# Side-chain changes in a minibinder against a Bacilli diphosphokinase

The target is 2-amino-4-hydroxy-6-hydroxymethyldihydropteridine diphosphokinase from Bacilli.

Target sequence: MPVETHHAYIALGSNIEPRREFLNRAIKALDRNESTSVVQKSHIYETVPKGYADQADFLNMVLEVETTCDPFALLGIAQQIEDDLNRVRTIKNGPRTIDVDLLAYEDQIIDHEILELPHPRIQERAFVLFPMAEIAADFVLPGTGQTIQALRDALPEAEKADVRIYE

Starting binder sequence: SEMERIIEKLLNAEDQDEYFRLVKKALIALAKEPDPEERARELEMIAEAVEYKAKKAGYARYAPLNR

Here is the predicted structure of the unmutated complex.
Amino acid sequence: MPVETHHAYIALGSNIEPRREFLNRAIKALDRNESTSVVQKSHIYETVPKGYADQADFLNMVLEVETTCDPFALLGIAQQIEDDLNRVRTIKNGPRTIDVDLLAYEDQIIDHEILELPHPRIQERAFVLFPMAEIAADFVLPGTGQTIQALRDALPEAEKADVRIYE
Amino acid sequence: SEMERIIEKLLNAEDQDEYFRLVKKALIALAKEPDPEERARELEMIAEAVEYKAKKAGYARYAPLNR
């Protein structure tokens, strides 16, 4: 019996050195999982942290993955990868080894106590929209009627100025 | 069960950081359950516990893309 695959977008972020290495480890973990594979990845972008002012700049990227998981199982996989790579998180928005966040799962809209999809803050964040537009410019964000490219272009100039390509 | 033990600890969480750690642990355990019907039941257990803590303790929704 063929197993159905679905497409999802995942944001990765790291602001504790070695930042690039943590992004790479998260990519490998997703790709080695029996239920997921990485099918596209953006360049890495460097961004100003939104919360804790004395943090290092983030490295951010967006992945497209294929998965046989439903959205909640995929969330659990993302949480497992974070748990495996992170050891301590003591301050909200403080330094983190790696963040692995679900952004969207095909055209699904989910409003559950433990999962909102599309992620409610995508439209506000250049560090998501710039890498996501690189690999998915024409993707219409569920519930908005707008493409990722349009959402990125609509960001305030101050928000756009916080992001630059790193590699 | 493992999920029942996690839920008990979650209901007794004393602060926001402990609460978030336990929600994460519950989600990890949920993803390991191969039976879709049992996973749906476990998801409901998590949802009920999270709703209770939100009402009684005022804990924020779990929302990691907030950096």
């Amino acid at each position: 019996m063929p197993v159905e695959t679905h497409h999802a977008y995942i944001a990765l972020g790291s602001n504790i050195e070695p930042r690039r290495e943590f992004l790479n480890r998260a990519i490998k973990a997703l790709d080695r999982n029996e239920s997921t594979s990485v099918v596209q990845k953006s360049h890495i972008y460097e961004t100003v942290p939104k919360g804790y002012a004395d943090q290092a700049d983030f490295l951010n990227m967006v992945l497209e993955v294929e998965t046989t998981c439903d959205p909640f199982a995929l969330l659990g996989i993302a949480q497992q990868i974070e748990d495996d790579l992170n050891r301590v998180r003591t301050i909200k928005n403080g330094p983190r080894t790696i963040d692995v966040d679900l952004l969207a799962y095909e055209d699904q809209i989910i409003d559950h106590e433990i999962l909102e999809l599309p992620h409610p803050r995508i439209q506000e964040r250049a560090f998501v929209l710039f890498p996501m537009a690189e690999i998915a410019a024409d993707f219409v964000l569920p519930g908005t009627g707008q493409t990722i490219q349009a959402l990125r272009d609509a960001l305030p100039e101050a928000e756009k100025a916080d992001v630059r390509i790193y590699e | 069960s493992e999920m029942e033990r996690i839920i008990e600890k979650l209901l007794n969480a004393e602060d926001q950081d402990e609460y978030f750690r336990l929600v994460k642990k519950a989600l990890i355990a949920l993803a390991k359950e191969p039976d879709p019907e049992e996973r749906a039941r476990e998801l409901e257990m998590i949802a009920e516990a999270v709703e209770y803590k939100a009402k009684k303790a005022g804990y924020a929704r779990y929302a990691p893309l907030n950096r």

All structures and binding changes described here are computed predictions, not laboratory measurements.

## Helices 2 and 3 against the target helix

The first variant carries R39→M in binder helix 3, and predicted binding is essentially unchanged. The arginine forms a salt bridge with target D70, whereas the methionine rests against target A73. A nonpolar contact may make up for the charge pair, or the pair may contribute little. The starting design remains the baseline.

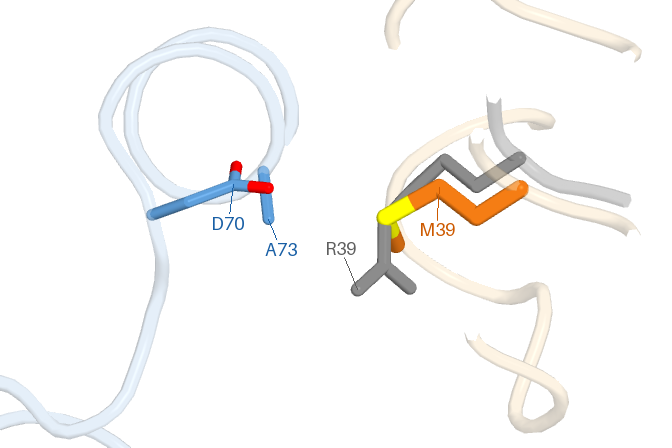
R39→M, with the old side chain in gray, the new one in orange, and target D70 and A73 in blue. Here and below, any dashes link polar atoms that lie close in one sampled model; a bond that most other predictions lack is treated as absent in the text.

I28→N, in binder helix 2, gives a large predicted loss. The isoleucine lies against target Q79, Q80 and D83, and with asparagine the binder cannot be placed reliably. Those target residues have polar tips but also nonpolar methylene groups, which probably suit a hydrocarbon neighbor better than a short amide.

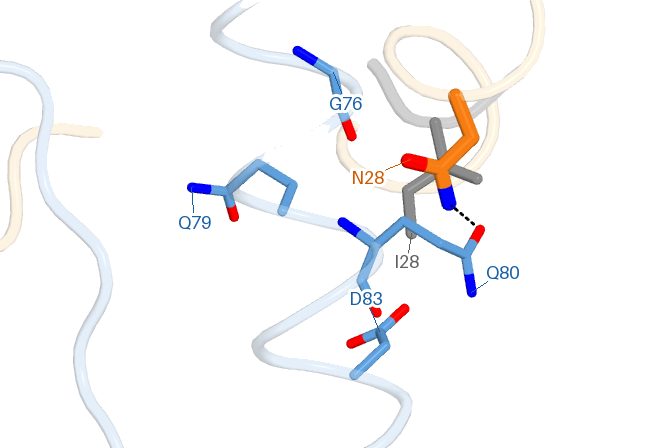
I28→N with target G76, Q79, Q80 and D83.

Combining I28→L with Y62→N, in the binder's C-terminal loop, also produces a large predicted loss. Both original residues touch target Q79, and the tyrosine hydrogen-bonds to it. Leucine is hydrophobic but branches differently from isoleucine, while asparagine lacks the tyrosine's ring and reach. The variant has no dependable modelled arrangement, and either change could be responsible.

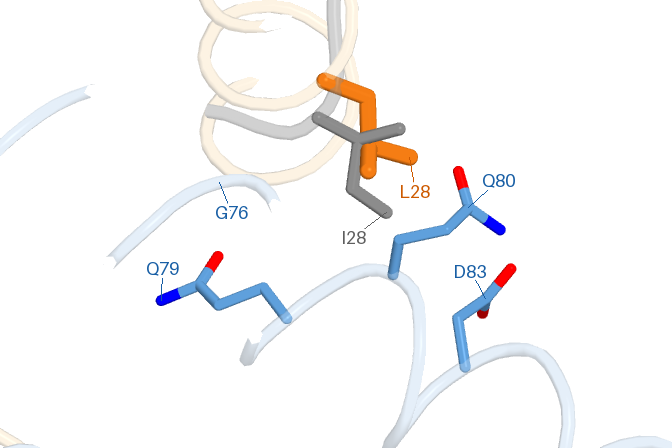
I28→L beside target G76, Q79, Q80 and D83.

The next variant pairs I28→T with L43→Q in helix 3, and the result is a predicted loss. In the baseline, binder I28 meets the target helix around Q80, and binder L43 leans on target F72. Both changes put polar groups where hydrocarbon packs, which may explain why the binder's placement becomes uncertain. This variant cannot separate their effects.

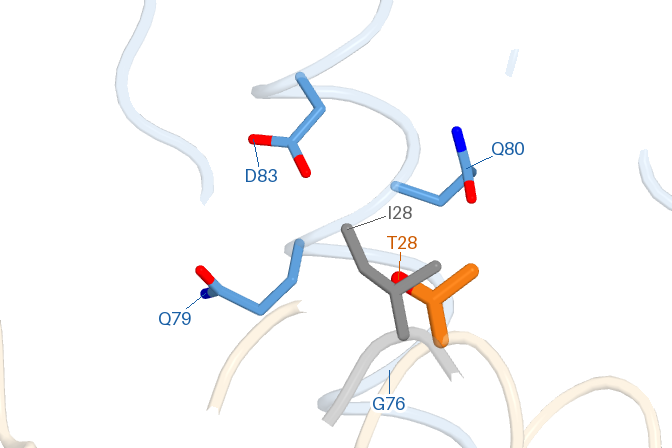
I28→T beside target G76, Q79, Q80 and D83.

## The C-terminal loop and position 28

With Y62→S, there is no appreciable predicted gain or loss. Serine gives up the tyrosine's hydrogen bond and packing with target Q79 and finds no lasting partner of its own. This baseline apparently does not depend on the ring. The change is not carried forward.

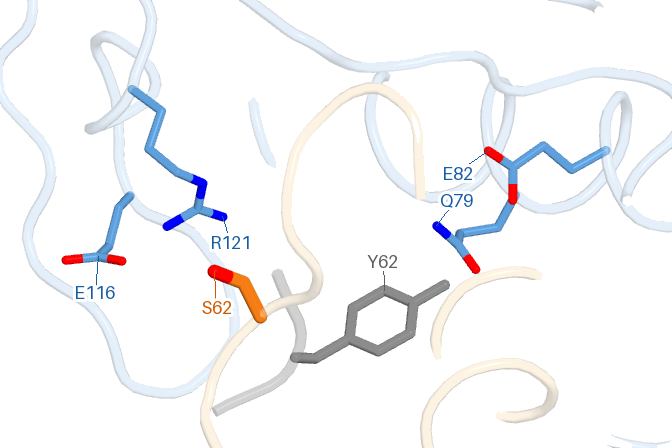
Y62→S with target Q79, E82, E116 and R121.

On its own, I28→T brings a predicted loss. The packing against target Q79, Q80 and D83 gives way to an uncertain placement, so the earlier pair's loss does not require L43→Q. Threonine shares isoleucine's β-branch and retains a methyl group, which may be why it costs less than asparagine.

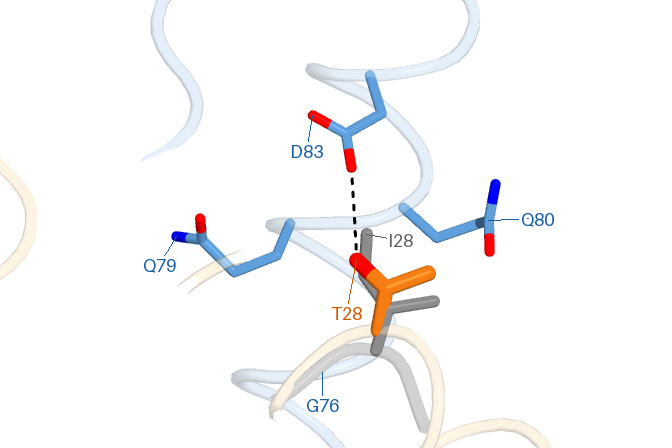
I28→T with target G76, Q79, Q80 and D83.

Reversing a charge in the binder loop with R61→E leaves predicted binding about level. The arginine makes salt bridges to target D111 and E116 and a hydrogen bond to the backbone of target H112, while the glutamate only grazes target E113. The contacts do not explain why giving up so much costs so little. The baseline keeps R61.

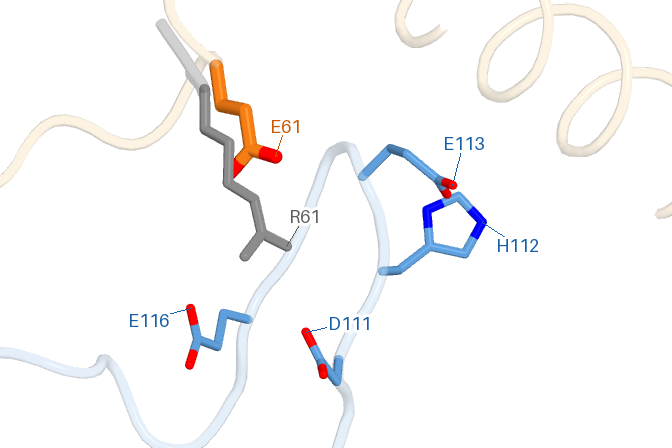
R61→E with target D111, H112, E113 and E116.

## Basic residues on the binder helices

R21→A in helix 2 and R39→Q in helix 3 together give a large predicted gain. Binder position 21 has no consistent target contact before or after. At position 39, the salt bridge to target D70 becomes a light touch on D70 and A73.

Elsewhere, binder K24 gains a salt bridge to target D83, the backbone of binder Y62 hydrogen-bonds to that of target E113, and the backbone of binder R67 bonds to target R125. Binder L27 loses its contact with target I114. Removing two long, positive side chains may let the binder settle differently, but neither change can be credited alone. Both enter the baseline.

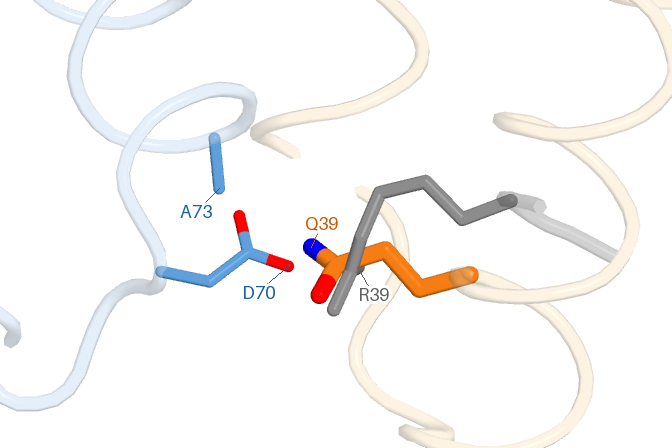
R39→Q with target D70 and A73.

Against this new baseline, K24→H in helix 2 causes a large predicted loss. The lysine runs along target Q79 and D83 and pairs its charge with D83, despite the positive target R96 nearby. Histidine is shorter, stiffer and mostly neutral, so it probably cannot do the same job. No reliable complex emerges.

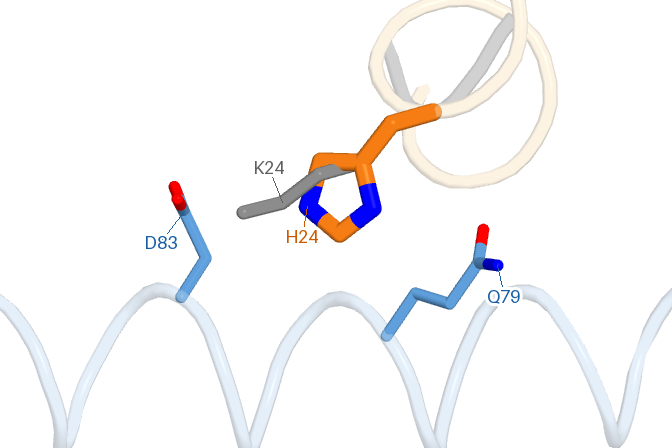
K24→H with target Q79 and D83.

A large predicted loss also follows K24→Q. Glutamine still lies against target Q79 and D83 and hydrogen-bonds to Q79, but it cannot form the salt bridge. The binder shifts, picking up some packing while losing the contact of its L30 with target F72 and the backbone hydrogen bonds of its Y62 and R67. Together, the two replacements suggest that the positive charge matters here.

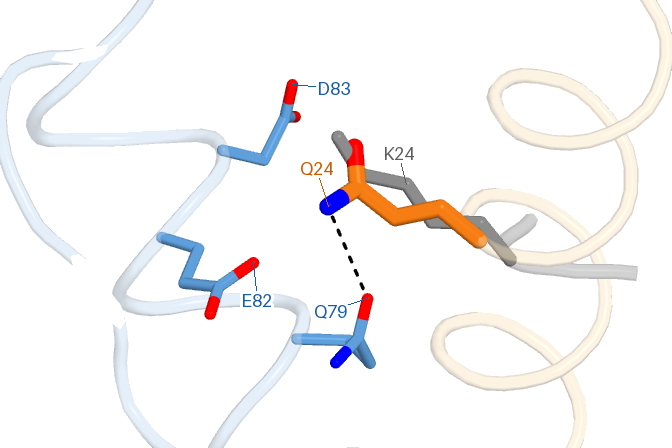
K24→Q with target Q79, E82 and D83.

## Around target H112, E113 and I114

Y62→K in the binder loop leads to a large predicted loss. In this baseline the tyrosine hydrogen-bonds to target Q79, nestles against target Q79 and I114, and pairs its backbone with target E113. Lysine holds none of these, and the bond from binder R67 to target R125 also disappears. Since serine is tolerated in the starting design, either the position matters more now that it is better engaged, or lysine in particular fits poorly.

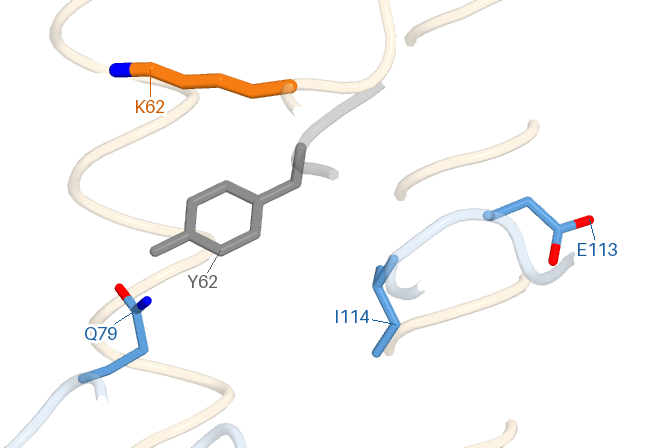
Y62→K with target Q79, E113 and I114.

In helix 3, A47→K yields a predicted gain. Alanine scarcely reaches target H112, whereas lysine lies against both F72 and H112. Binder E51 also gains a hydrogen bond and packing with target H112, and binder A54 meets target E113, although binder I28 loses touch with target D83. The lysine forms no salt bridge, so the benefit plausibly comes from its long chain filling space beside the two rings. K47 joins the baseline.

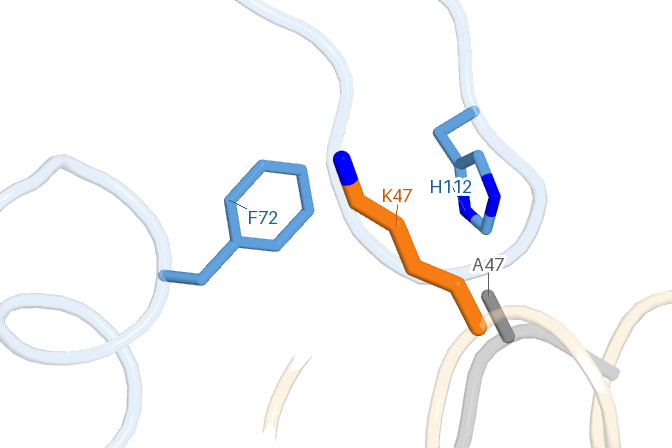
A47→K with target F72 and H112.

## The face of helix 2 and the binder's tail

A variant with L30→W in helix 2 and R67→K at the C-terminus shows a large predicted loss. Leucine contacts target F72, and tryptophan extends over target A73 and G76 as well. The terminal residue trades faint contacts around target H119 and R121 for a faint one with target F58.

The binder shifts: its K24 switches from target D83 to E82, and the hydrogen bonds from binder K32 to target Q80 and from binder A63 to the backbone of target E113 are lost. The bulky tryptophan could be displacing the helix, but neither change is tested alone.

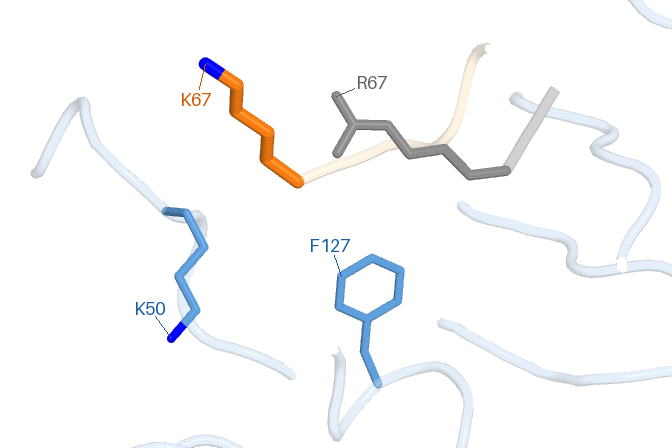
R67→K with target K50 and F127, the old binder superimposed on the new pose.

A31→K, in helix 2, results in a large predicted loss. Alanine sits against target G76 and I77. Lysine keeps those neighbors and adds target Q80, but binder K32 loses its hydrogen bond to Q80, and binder A63 loses its backbone bond to target E113. Glycine lets a neighboring helix approach closely, so a small residue probably fits best opposite it.

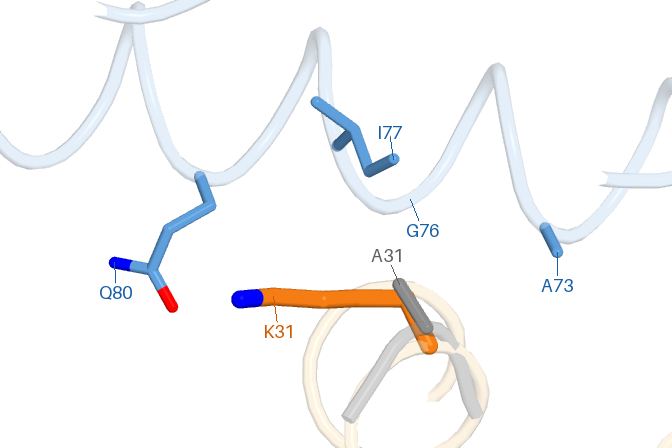
A31→K with target A73, G76, I77 and Q80.

Made on the current baseline, I28→N again gives a large predicted loss. This time the complex can be interpreted: asparagine hydrogen-bonds to target Q80, but the packing against Q79 and Q80 is gone, as is the bond from binder K32 to Q80. One hydrogen bond seems merely to replace another, leaving the lost packing uncompensated.

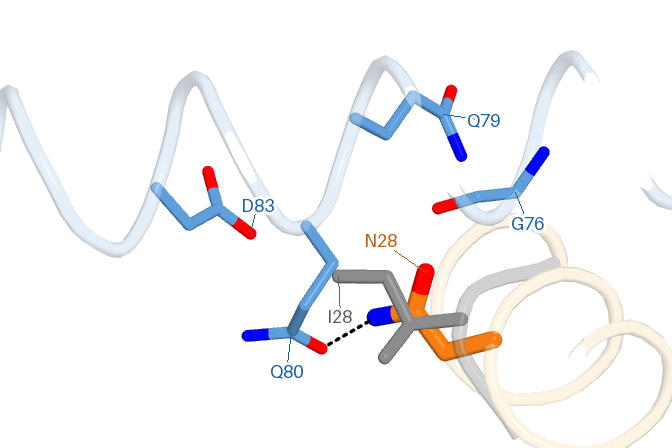
I28→N among target G76, Q79, Q80 and D83.

## Along the target's I114–E116 segment

P64→D in the binder loop produces a predicted gain. Proline only brushes target R121, and aspartate ends up near the similarly charged target E116, so its own contacts do not explain the result. Elsewhere, binder L27 and A63 gain packing with target I114 and binder L30 with target A73, while binder R61 and Y62 lose some of theirs. Releasing proline's backbone constraint may let the loop seat better. D64 is carried forward.

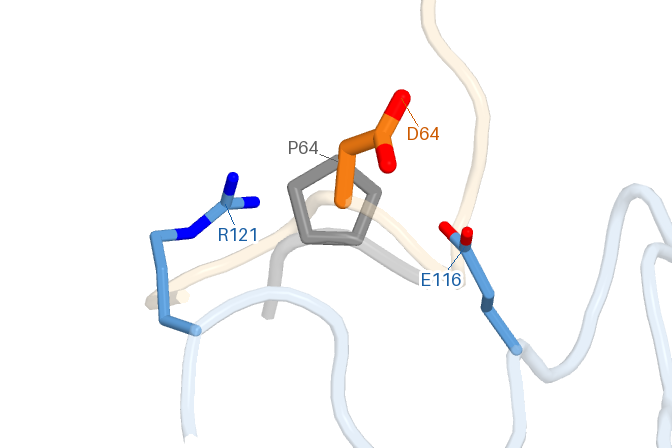
P64→D with target E116 and R121.

I46→Q in helix 3 brings a large predicted loss. The isoleucine makes only marginal contact with target I114, yet with glutamine the binder has no well-defined placement. So light a contact hardly accounts for the effect. The isoleucine may instead support the binder's own hydrophobic core.

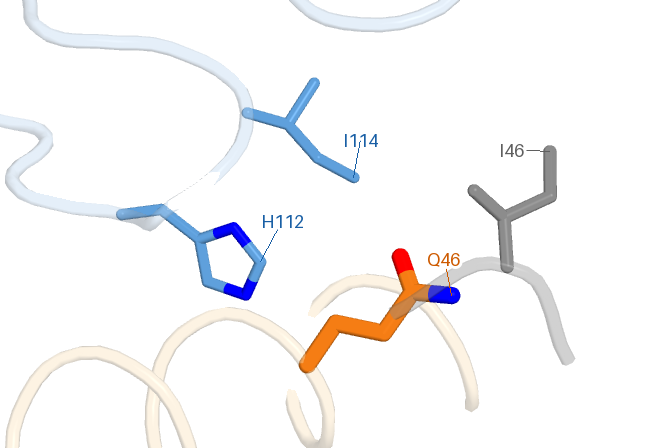
I46→Q with target H112 and I114, the variant superimposed on the earlier design's pose.

## The whole interface

The best design carries R21→A, R39→Q, A47→K and P64→D. It shows a large predicted gain over the start, and its interface is modelled with confidence.

Final binder sequence: SEMERIIEKLLNAEDQDEYFALVKKALIALAKEPDPEEQARELEMIKEAVEYKAKKAGYARYADLNR

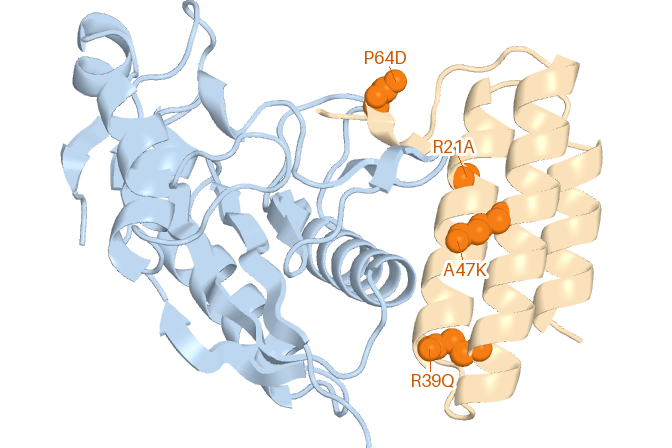
The final complex, with the target in pale blue, the binder in pale orange, and side chains that differ from the start as orange spheres.

Against the target helix, the predictions favor a closely fitting binder helix 2: lysine at 24 to pair with target D83, isoleucine at 28 against target Q79 and Q80, and a small alanine at 31 opposite target G76. Binder leucines 27, 30 and 43 cover the hydrophobic target residues F72, L75 and I114. On helix 3, the predictions favor isoleucine at 46 and a long side chain such as lysine at 47, reaching target F72 and H112.

The binder loop follows the target's D111–E116 stretch, with the backbones of binder Y62 and A63 bonded to that of target E113. Aspartate is favored over proline at binder position 64, and A21 with Q39 is favored, as a pair, over two arginines. The salt bridges from binder positions 39 and 61 appear dispensable in the starting design.

The predictions argue against polar replacements at binder positions 28 and 46, removing the charge at 24, lysine at 31 or 62, and tryptophan at 30 combined with lysine at 67.